The starting design is a 71-residue minibinder of three helices, modelled against a DUF2004 domain-containing protein from Fusobacterium.

Target: MIEKLCERKAGYLGFWAGNFKDVEDFYKYIQSFYCIFEGEEDEYNPEYNFLEKDFNKELEKIFSVEREWKEKFEEMFEEYFNRFEYDFGVTFDEDFQVCGSSEEPTDELEVLFKDWEELIEPIKKFLGKDKFDKKYNCFFGIPSCKYSGVIPKISNEWGELEFLGNVEENTFSNDIAEEYNC

Starting design: SFRRLKKQVINIFFGFRLQVLRADEEASSEEDAERRRKELFGDFEEAIEELLAERGMDEDEFDELLDRHFR

Predicted structure:
């Protein structure tokens, strides 16, 4: 019996918010293309190769009893998931995501969601109020996703990101549900 | 599509990974940890087989798909 960490669920947005010292690192943290491919400079950036080293150690342990699956995963991970996906144990389609940032940490929804104003009312309803409880400079959302919350927060050398909850939101769900076969 | 299948396999892997990490923390010895990992791998393999069966595929066909995309 394998417990799944994320459910594809029409009508929900898995929602995270956080604070990164440099907002550029937040966008690198959530980009699906920070994987190890030969011949591309970003994929061999030493600052982002931590995932490969730690991941290989983990695979050796996890598959110590059945090494054939390690090889299968090594092949699949030529299209590696990003650091966000690894840390929280979720996957997402880069074409079906929402994210944003602000110059300074803010508790104001209108500032953080300036490029995603349609999310303001769903987030207000989710929070039960007009502002966050603390200030954030970034957010990330996965349409058609209910995350279990089993890993509620990640902190690392770039910043921190926390799962705030699954927000009822239908604006994006139909397109995402078709793509993920929910 | 093959991309979607890989994401579904990875989702199963993430659940399996967490259970292995918990089992390692709870184990009384490395021998106990290895026994727990073996039991959990059986559950993982069953979940993968179920996923593949829903797509009308067995593990040999999945291995062939992997070989085609890698080589």
């Amino acid at each position: 019996m394998i417990e799944k960490l994320c459910e594809r669920k029409a009508g929900y947005l898995g929602f995270w918010a956080g604070n990164f010292k440099d907002v550029e690192d937040f966008y690198k943290y959530i980009q699906s293309f920070y994987c190890i491919f030969e011949g591309e400079e970003d994929e061999y950036n030493p600052e982002y190769n931590f995932l490969e080293k730690d991941f290989n150690k983990e695979l050796e342990k996890i598959f110590s009893v059945e090494r054939e699956w390690k090889e299968k995963f090594e092949e699949m991970f030529e299209e590696y998931f990003n650091r966000f996906e690894y840390d929280f144990g979720v996957t997402f389609d880069e074409d079906f995501q929402v994210c944003g940032s602000s110059e300074e940490p803010t508790d104001e929804l209108e500032v953080l969601f300036k490029d995603w104003e349609e999310l303001i009312e769903p987030i207000k309803k989710f929070l039960g109020k007009d502002k966050f409880d603390k200030k954030y400079n970034c957010f990330f959302g996965i349409p058609s996703c209910k995350y279990s919350g089993v890993i509620p927060k990640i902190s690392n050398e770039w910043g921190e990101l926390e799962f705030l909850g699954n927000v009822e939101e239908n604006t994006f769900s139909n397109d995402i549900a078709e793509e993920y076969n929910c | 599509s093959f991309r979607r299948l890989k994401k579904q396999v990875i989702n199963i892997f993430f659940g399996f990974r967490l259970q292995v990490l918990r089992a390692d923390e709870e184990a009384s010895s490395e021998e106990d940890a290895e026994r727990r990992r073996k039991e959990l791998f059986g559950d993982f393999e069953e979940a993968i087989e179920e996923l593949l069966a829903e797509r009308g595929m067995d593990e040999d066909e999945f291995d062939e798909l992997l070989d085609r995309h890698f080589r």

Helix 1 lays I10, F13 and F14 across a hydrophobic surface that includes the target's F55, F73 and F81. Helix 2 reaches the target's N-terminus, F63 and W69, while helix 3 runs past its K72 and E75. All structures and binding effects here come from computation, not experiment. Each design is built on the best so far, called the reference, and compared with it.

The first design makes F62M, L66K and D67E in helix 3. F62 rests on the target's W69 and L66 on its K72, while D67 has no regular partner. Computed binding hardly moves, so the start remains the reference. None of the new side chains holds a lasting contact, suggesting that the old ones contribute little here.

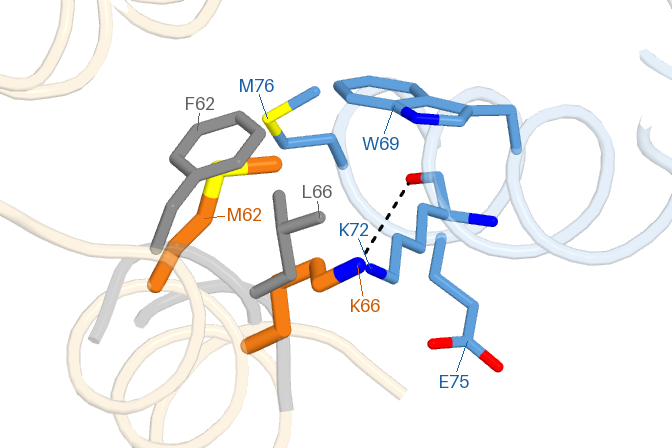
L66K and F62M near target W69, K72, E75 and M76, with old side chains gray, new ones orange and target residues blue. These views use one predicted model apiece and draw its polar contacts as dashes; the text counts only contacts that most of the models share.

Next come L18Y, D43I and L66F. L18 touches target L5 and V150, D43 lies against target M1 and I2 and hydrogen-bonds to the M1 backbone, and L66 meets target K72. The design scores level with the reference and is set aside. Y18 and I43 keep the same neighbors, minus the hydrogen bond, and F66 adds target M76. Extra packing may offset lost polar contacts.

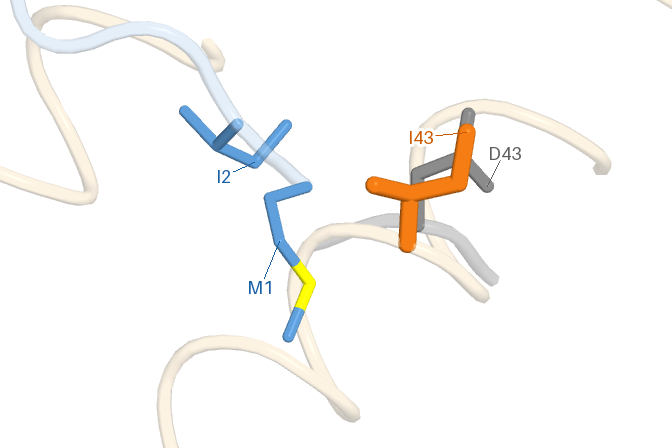
D43I beside target M1 and I2.

R4H and R17W replace two arginines in helix 1. R4 forms a salt bridge with target E179; R17 forms one with target E58 and lies along I62 and Y86. Predicted binding is far worse. The binder can no longer be placed reliably, so there are no new contacts to read. Lost charge pairing or tryptophan's bulk could be responsible.

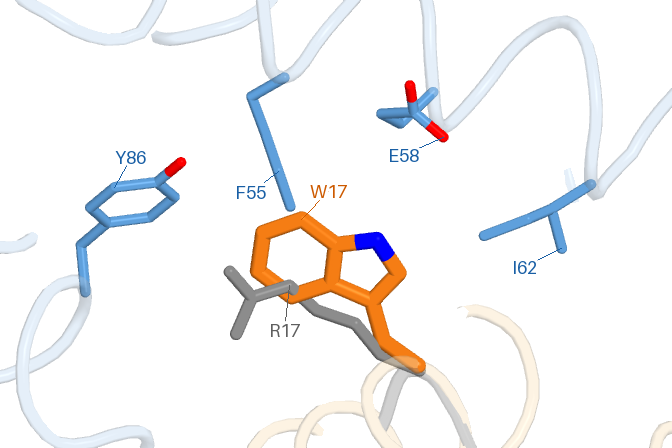
R17W among target F55, E58, I62 and Y86.

K6M changes a helix 1 lysine that touches target M76 and pairs with target E79. Computed binding goes up, and this becomes the reference. Methionine keeps M76 and adds target Y80, which the binder's F2 and R3 now touch too. A flexible, nonpolar side chain seems to suit this methionine and tyrosine patch well enough to outweigh the salt bridge.

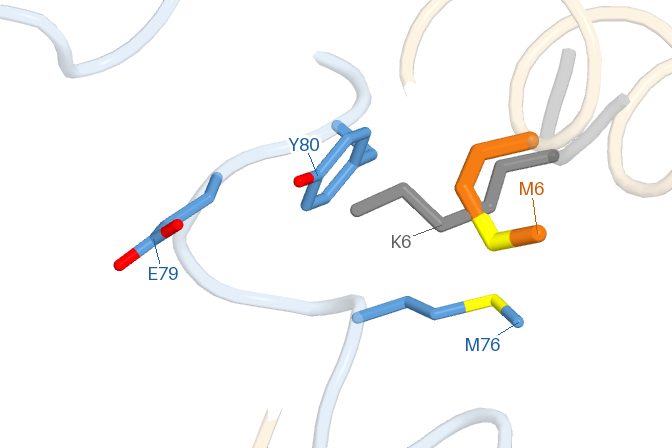
K6M with target M76, E79 and Y80.

The next design combines R17K, Q19S and D43A. R17 pairs with target E58, Q19 touches target I2, and D43 holds target M1 and I2. It scores below the reference. K17 reaches the target's Y86 backbone but loses E58, S19 bonds to its E3 backbone, and A43 keeps only I2. The missing salt bridge is a plausible cause, though the loss of M1 could also matter.

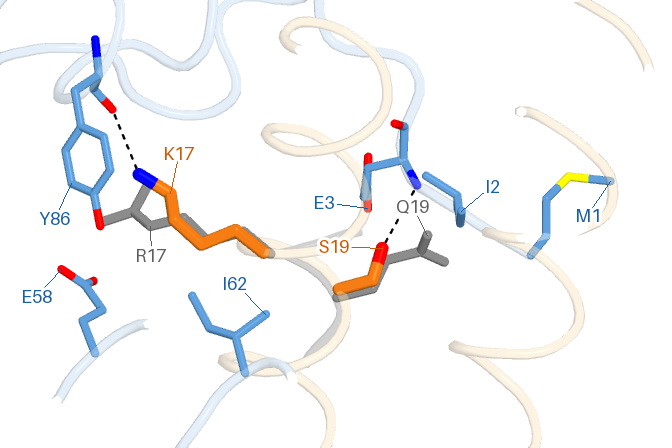
R17K and Q19S with target M1, I2, E3, E58, I62 and Y86.

G15A, at a helix 1 glycine that grazes target I2, E3 and L5, is paired with R17K, again replacing the partner of target E58. Computed binding goes down. Alanine settles against target L5, while lysine once more misses E58. Neither design isolates R17K, but both suggest that arginine's longer reach and broad charged tip matter here.

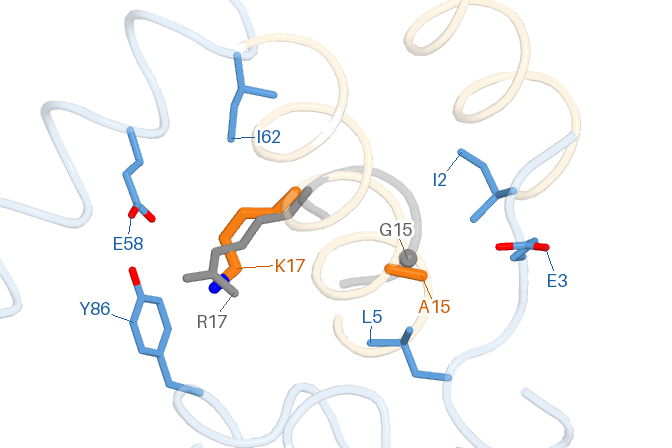
R17K and G15A with target I2, E3, L5, E58, I62 and Y86.

F14R and H69L follow. F14 nestles among target F81, E85, Y86 and G89 to T91, whereas H69 in helix 3 has no consistent contact. This design is predicted to bind far worse, and no dependable bound arrangement emerges. The likeliest reason is the cost of burying a charge where an aromatic ring fits.

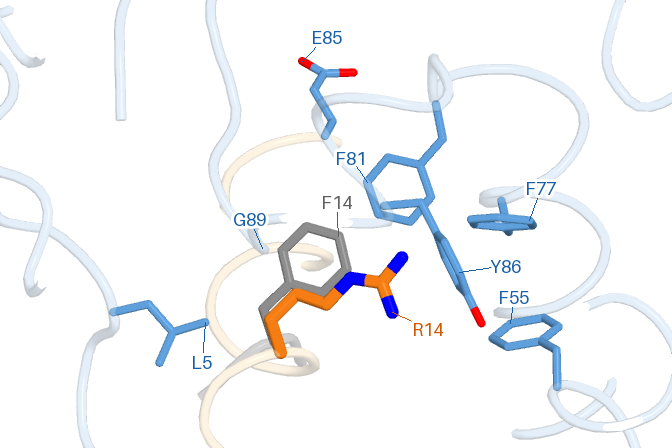
F14R amid target L5, F55, F77, F81, E85, Y86 and G89.

I12M, A47E and F62L put one mutation in each helix. I12 skims target I2, A47 sits against it, and F62 leans on target W69. The result scores far below the reference. All three keep their neighbors, and E47 even bonds to the I2 backbone, so the contacts don't readily explain the drop. A larger, charged residue may crowd the target's N-terminus, where the binder's D43 loses its packing against M1.

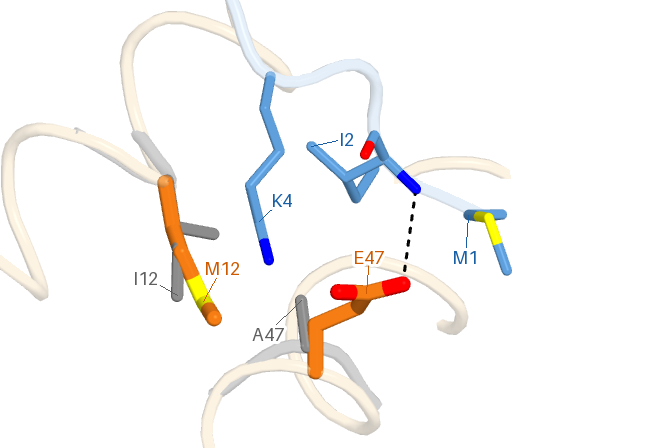
A47E and I12M near target M1, I2 and K4.

Another design carries F2D, M6W and R37W. F2 touches target Y80, M6 touches target M76 and Y80, and R37 in helix 2 lies against target K61. Computed binding falls. D2 lets go of Y80, W6 keeps both partners, and W37 shifts to target I62, F63, S64 and E66. Elsewhere, the binder's F13 loses target I62 and its D24 loses target K61, so the larger rings may disturb the fit.

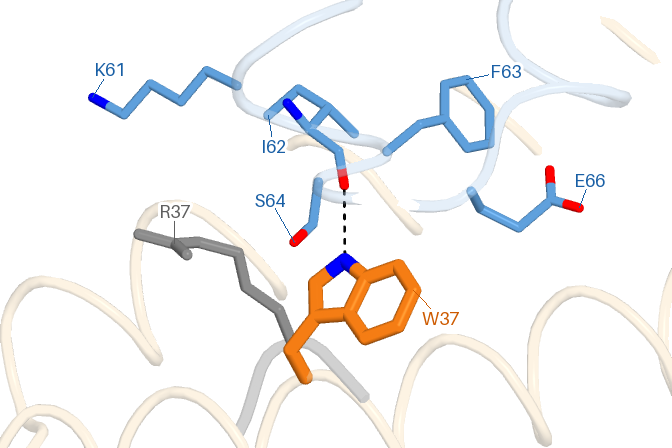
R37W beside target K61, I62, F63, S64 and E66.

E45Q removes a helix 2 charge that has no lasting partner on the target. Predicted binding is essentially unchanged, and the mutation is not kept. Glutamine also stays clear of the target, which probably explains the indifference.

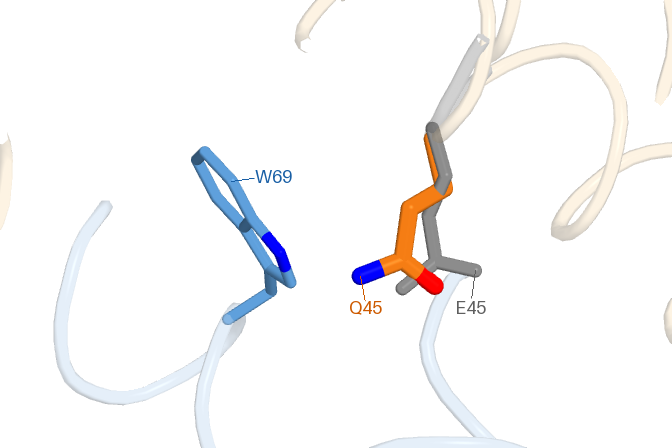
E45Q shown with target W69.

F16Y and D24F both alter helix 1. F16 sits among target I2, I62 and F63, and D24 forms a salt bridge with target K61. The pair scores above the reference and is carried forward with K6M. Tyrosine preserves the ring's packing and adds a hydrogen bond to the I62 backbone, while F24 lies against K61. The binder's E34 and R37 also gain hydrogen bonds, to target S64 and the I62 backbone respectively. A closer fit around this stretch may be the benefit, though neither mutation can be credited alone.

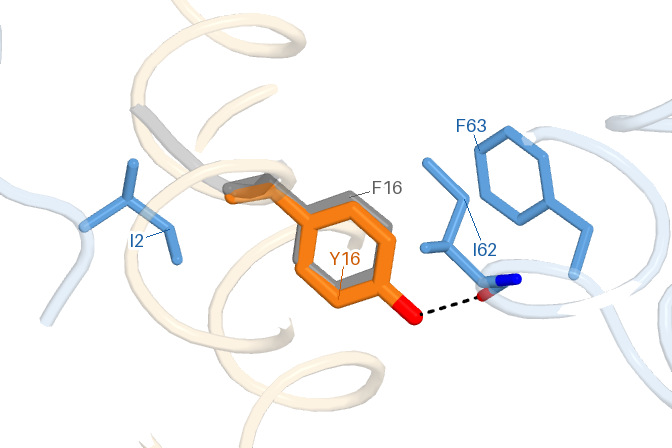
F16Y with target I2, I62 and F63.

F2L, E34Q and F70I come next. F2 touches target Y80, E34 bonds to target S64, and F70 covers target E75, M76 and Y80. Computed binding stays about the same, and the reference stands. Q34 keeps the hydrogen bond, L2 loses its contact, and I70 retains only E75. The rings near the binder's ends appear dispensable.

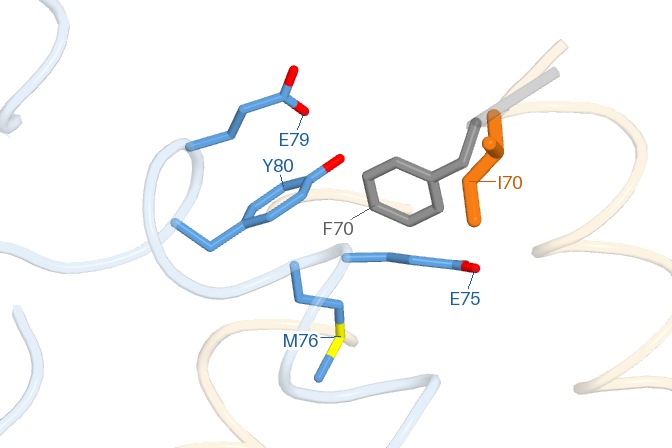
F70I near target E75, M76, E79 and Y80.

G15A now appears with E59L and L66F. G15 only brushes the target's N-terminal loop; in helix 3, E59 grazes target W69 and K72, and L66 touches target K72 and M76. The design is predicted to bind better, and all three mutations join the reference. L59 rests on W69, F66 extends to target E75, and A15 remains peripheral. Fuller hydrophobic packing along helix 3 is a reasonable explanation. Still, G15A and L66F each featured in earlier designs that brought no gain, so E59L or the combination may be what counts.

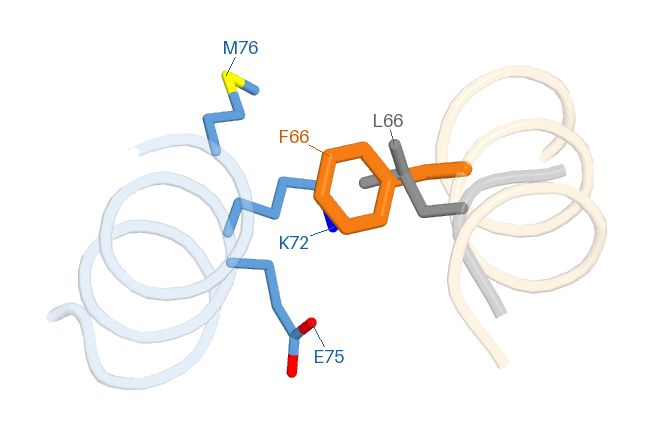
L66F against target K72, E75 and M76.

R37F replaces an arginine that now lies on target I62, hydrogen-bonds to its backbone and to target S64, and pairs with target E66. Computed binding drops steeply. Phenylalanine keeps only the packing against I62, and the binder's E34 loses S64 as well. With just one mutation, the loss traces to this position, where the target's loop apparently needs polar interactions that a plain ring cannot supply.

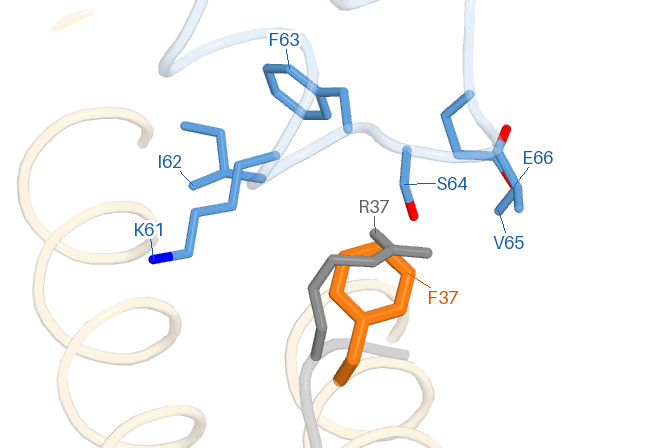
R37F alongside target K61, I62, F63, S64, V65 and E66.

R4Q, E34K and F44S are made together. R4 touches target Y180 and the E179 backbone, E34 bonds to target S64, and F44 sits among target F63, W69 and F73. This design scores far below the reference. Q4 keeps only the backbone bond, K34 loses its partner, and S44 leaves the aromatic cluster. The binder's F13 also slips off target F55 and L59. A cavity left by F44 is the leading suspect, though the other mutations may contribute.

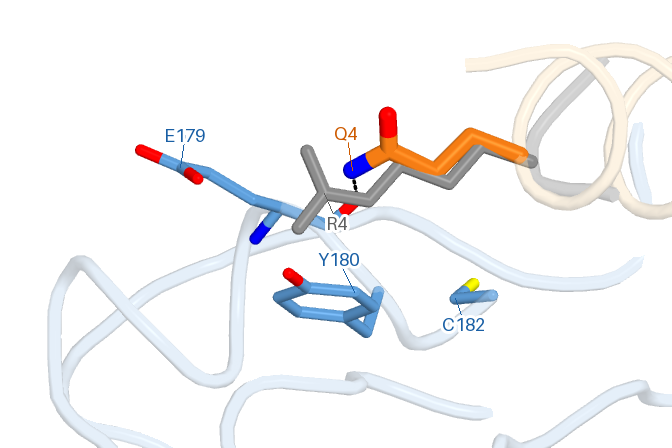
R4Q near target E179, Y180 and C182.

The best design overall carries K6M, G15A, F16Y, D24F, E59L and L66F. It is predicted to bind far better than the start, with a confidently modelled interface.

Final design: SFRRLMKQVINIFFAYRLQVLRAFEEASSEEDAERRRKELFGDFEEAIEELLAERGMDLDEFDELFDRHFR

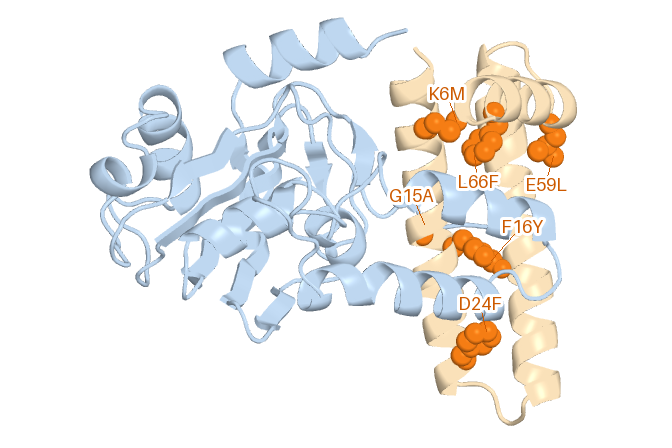
The whole final complex, with the target pale blue, the binder pale orange and the side chains that differ from the start as orange spheres.

The predictions favor a binder with a hydrophobic center: I10, F13 and F14 on helix 1, and F41 and F44 on helix 2, facing the target's aromatic residues. Around that center they favor methionine at position 6 for target M76 and Y80, and arginines at 17 and 37 for target E58 and the stretch from I62 to E66. The binder's Y16 and F24 are favored as a pair, as are L59 and F66 in company with A15. Its positions 2, 45 and 70 look more forgiving.

The clearest thing to avoid is trading the binder's R37 for an aromatic ring. Designs with several mutations also caution against replacing R17, putting a charge at 14 or 47, or shrinking F44 to a small polar residue.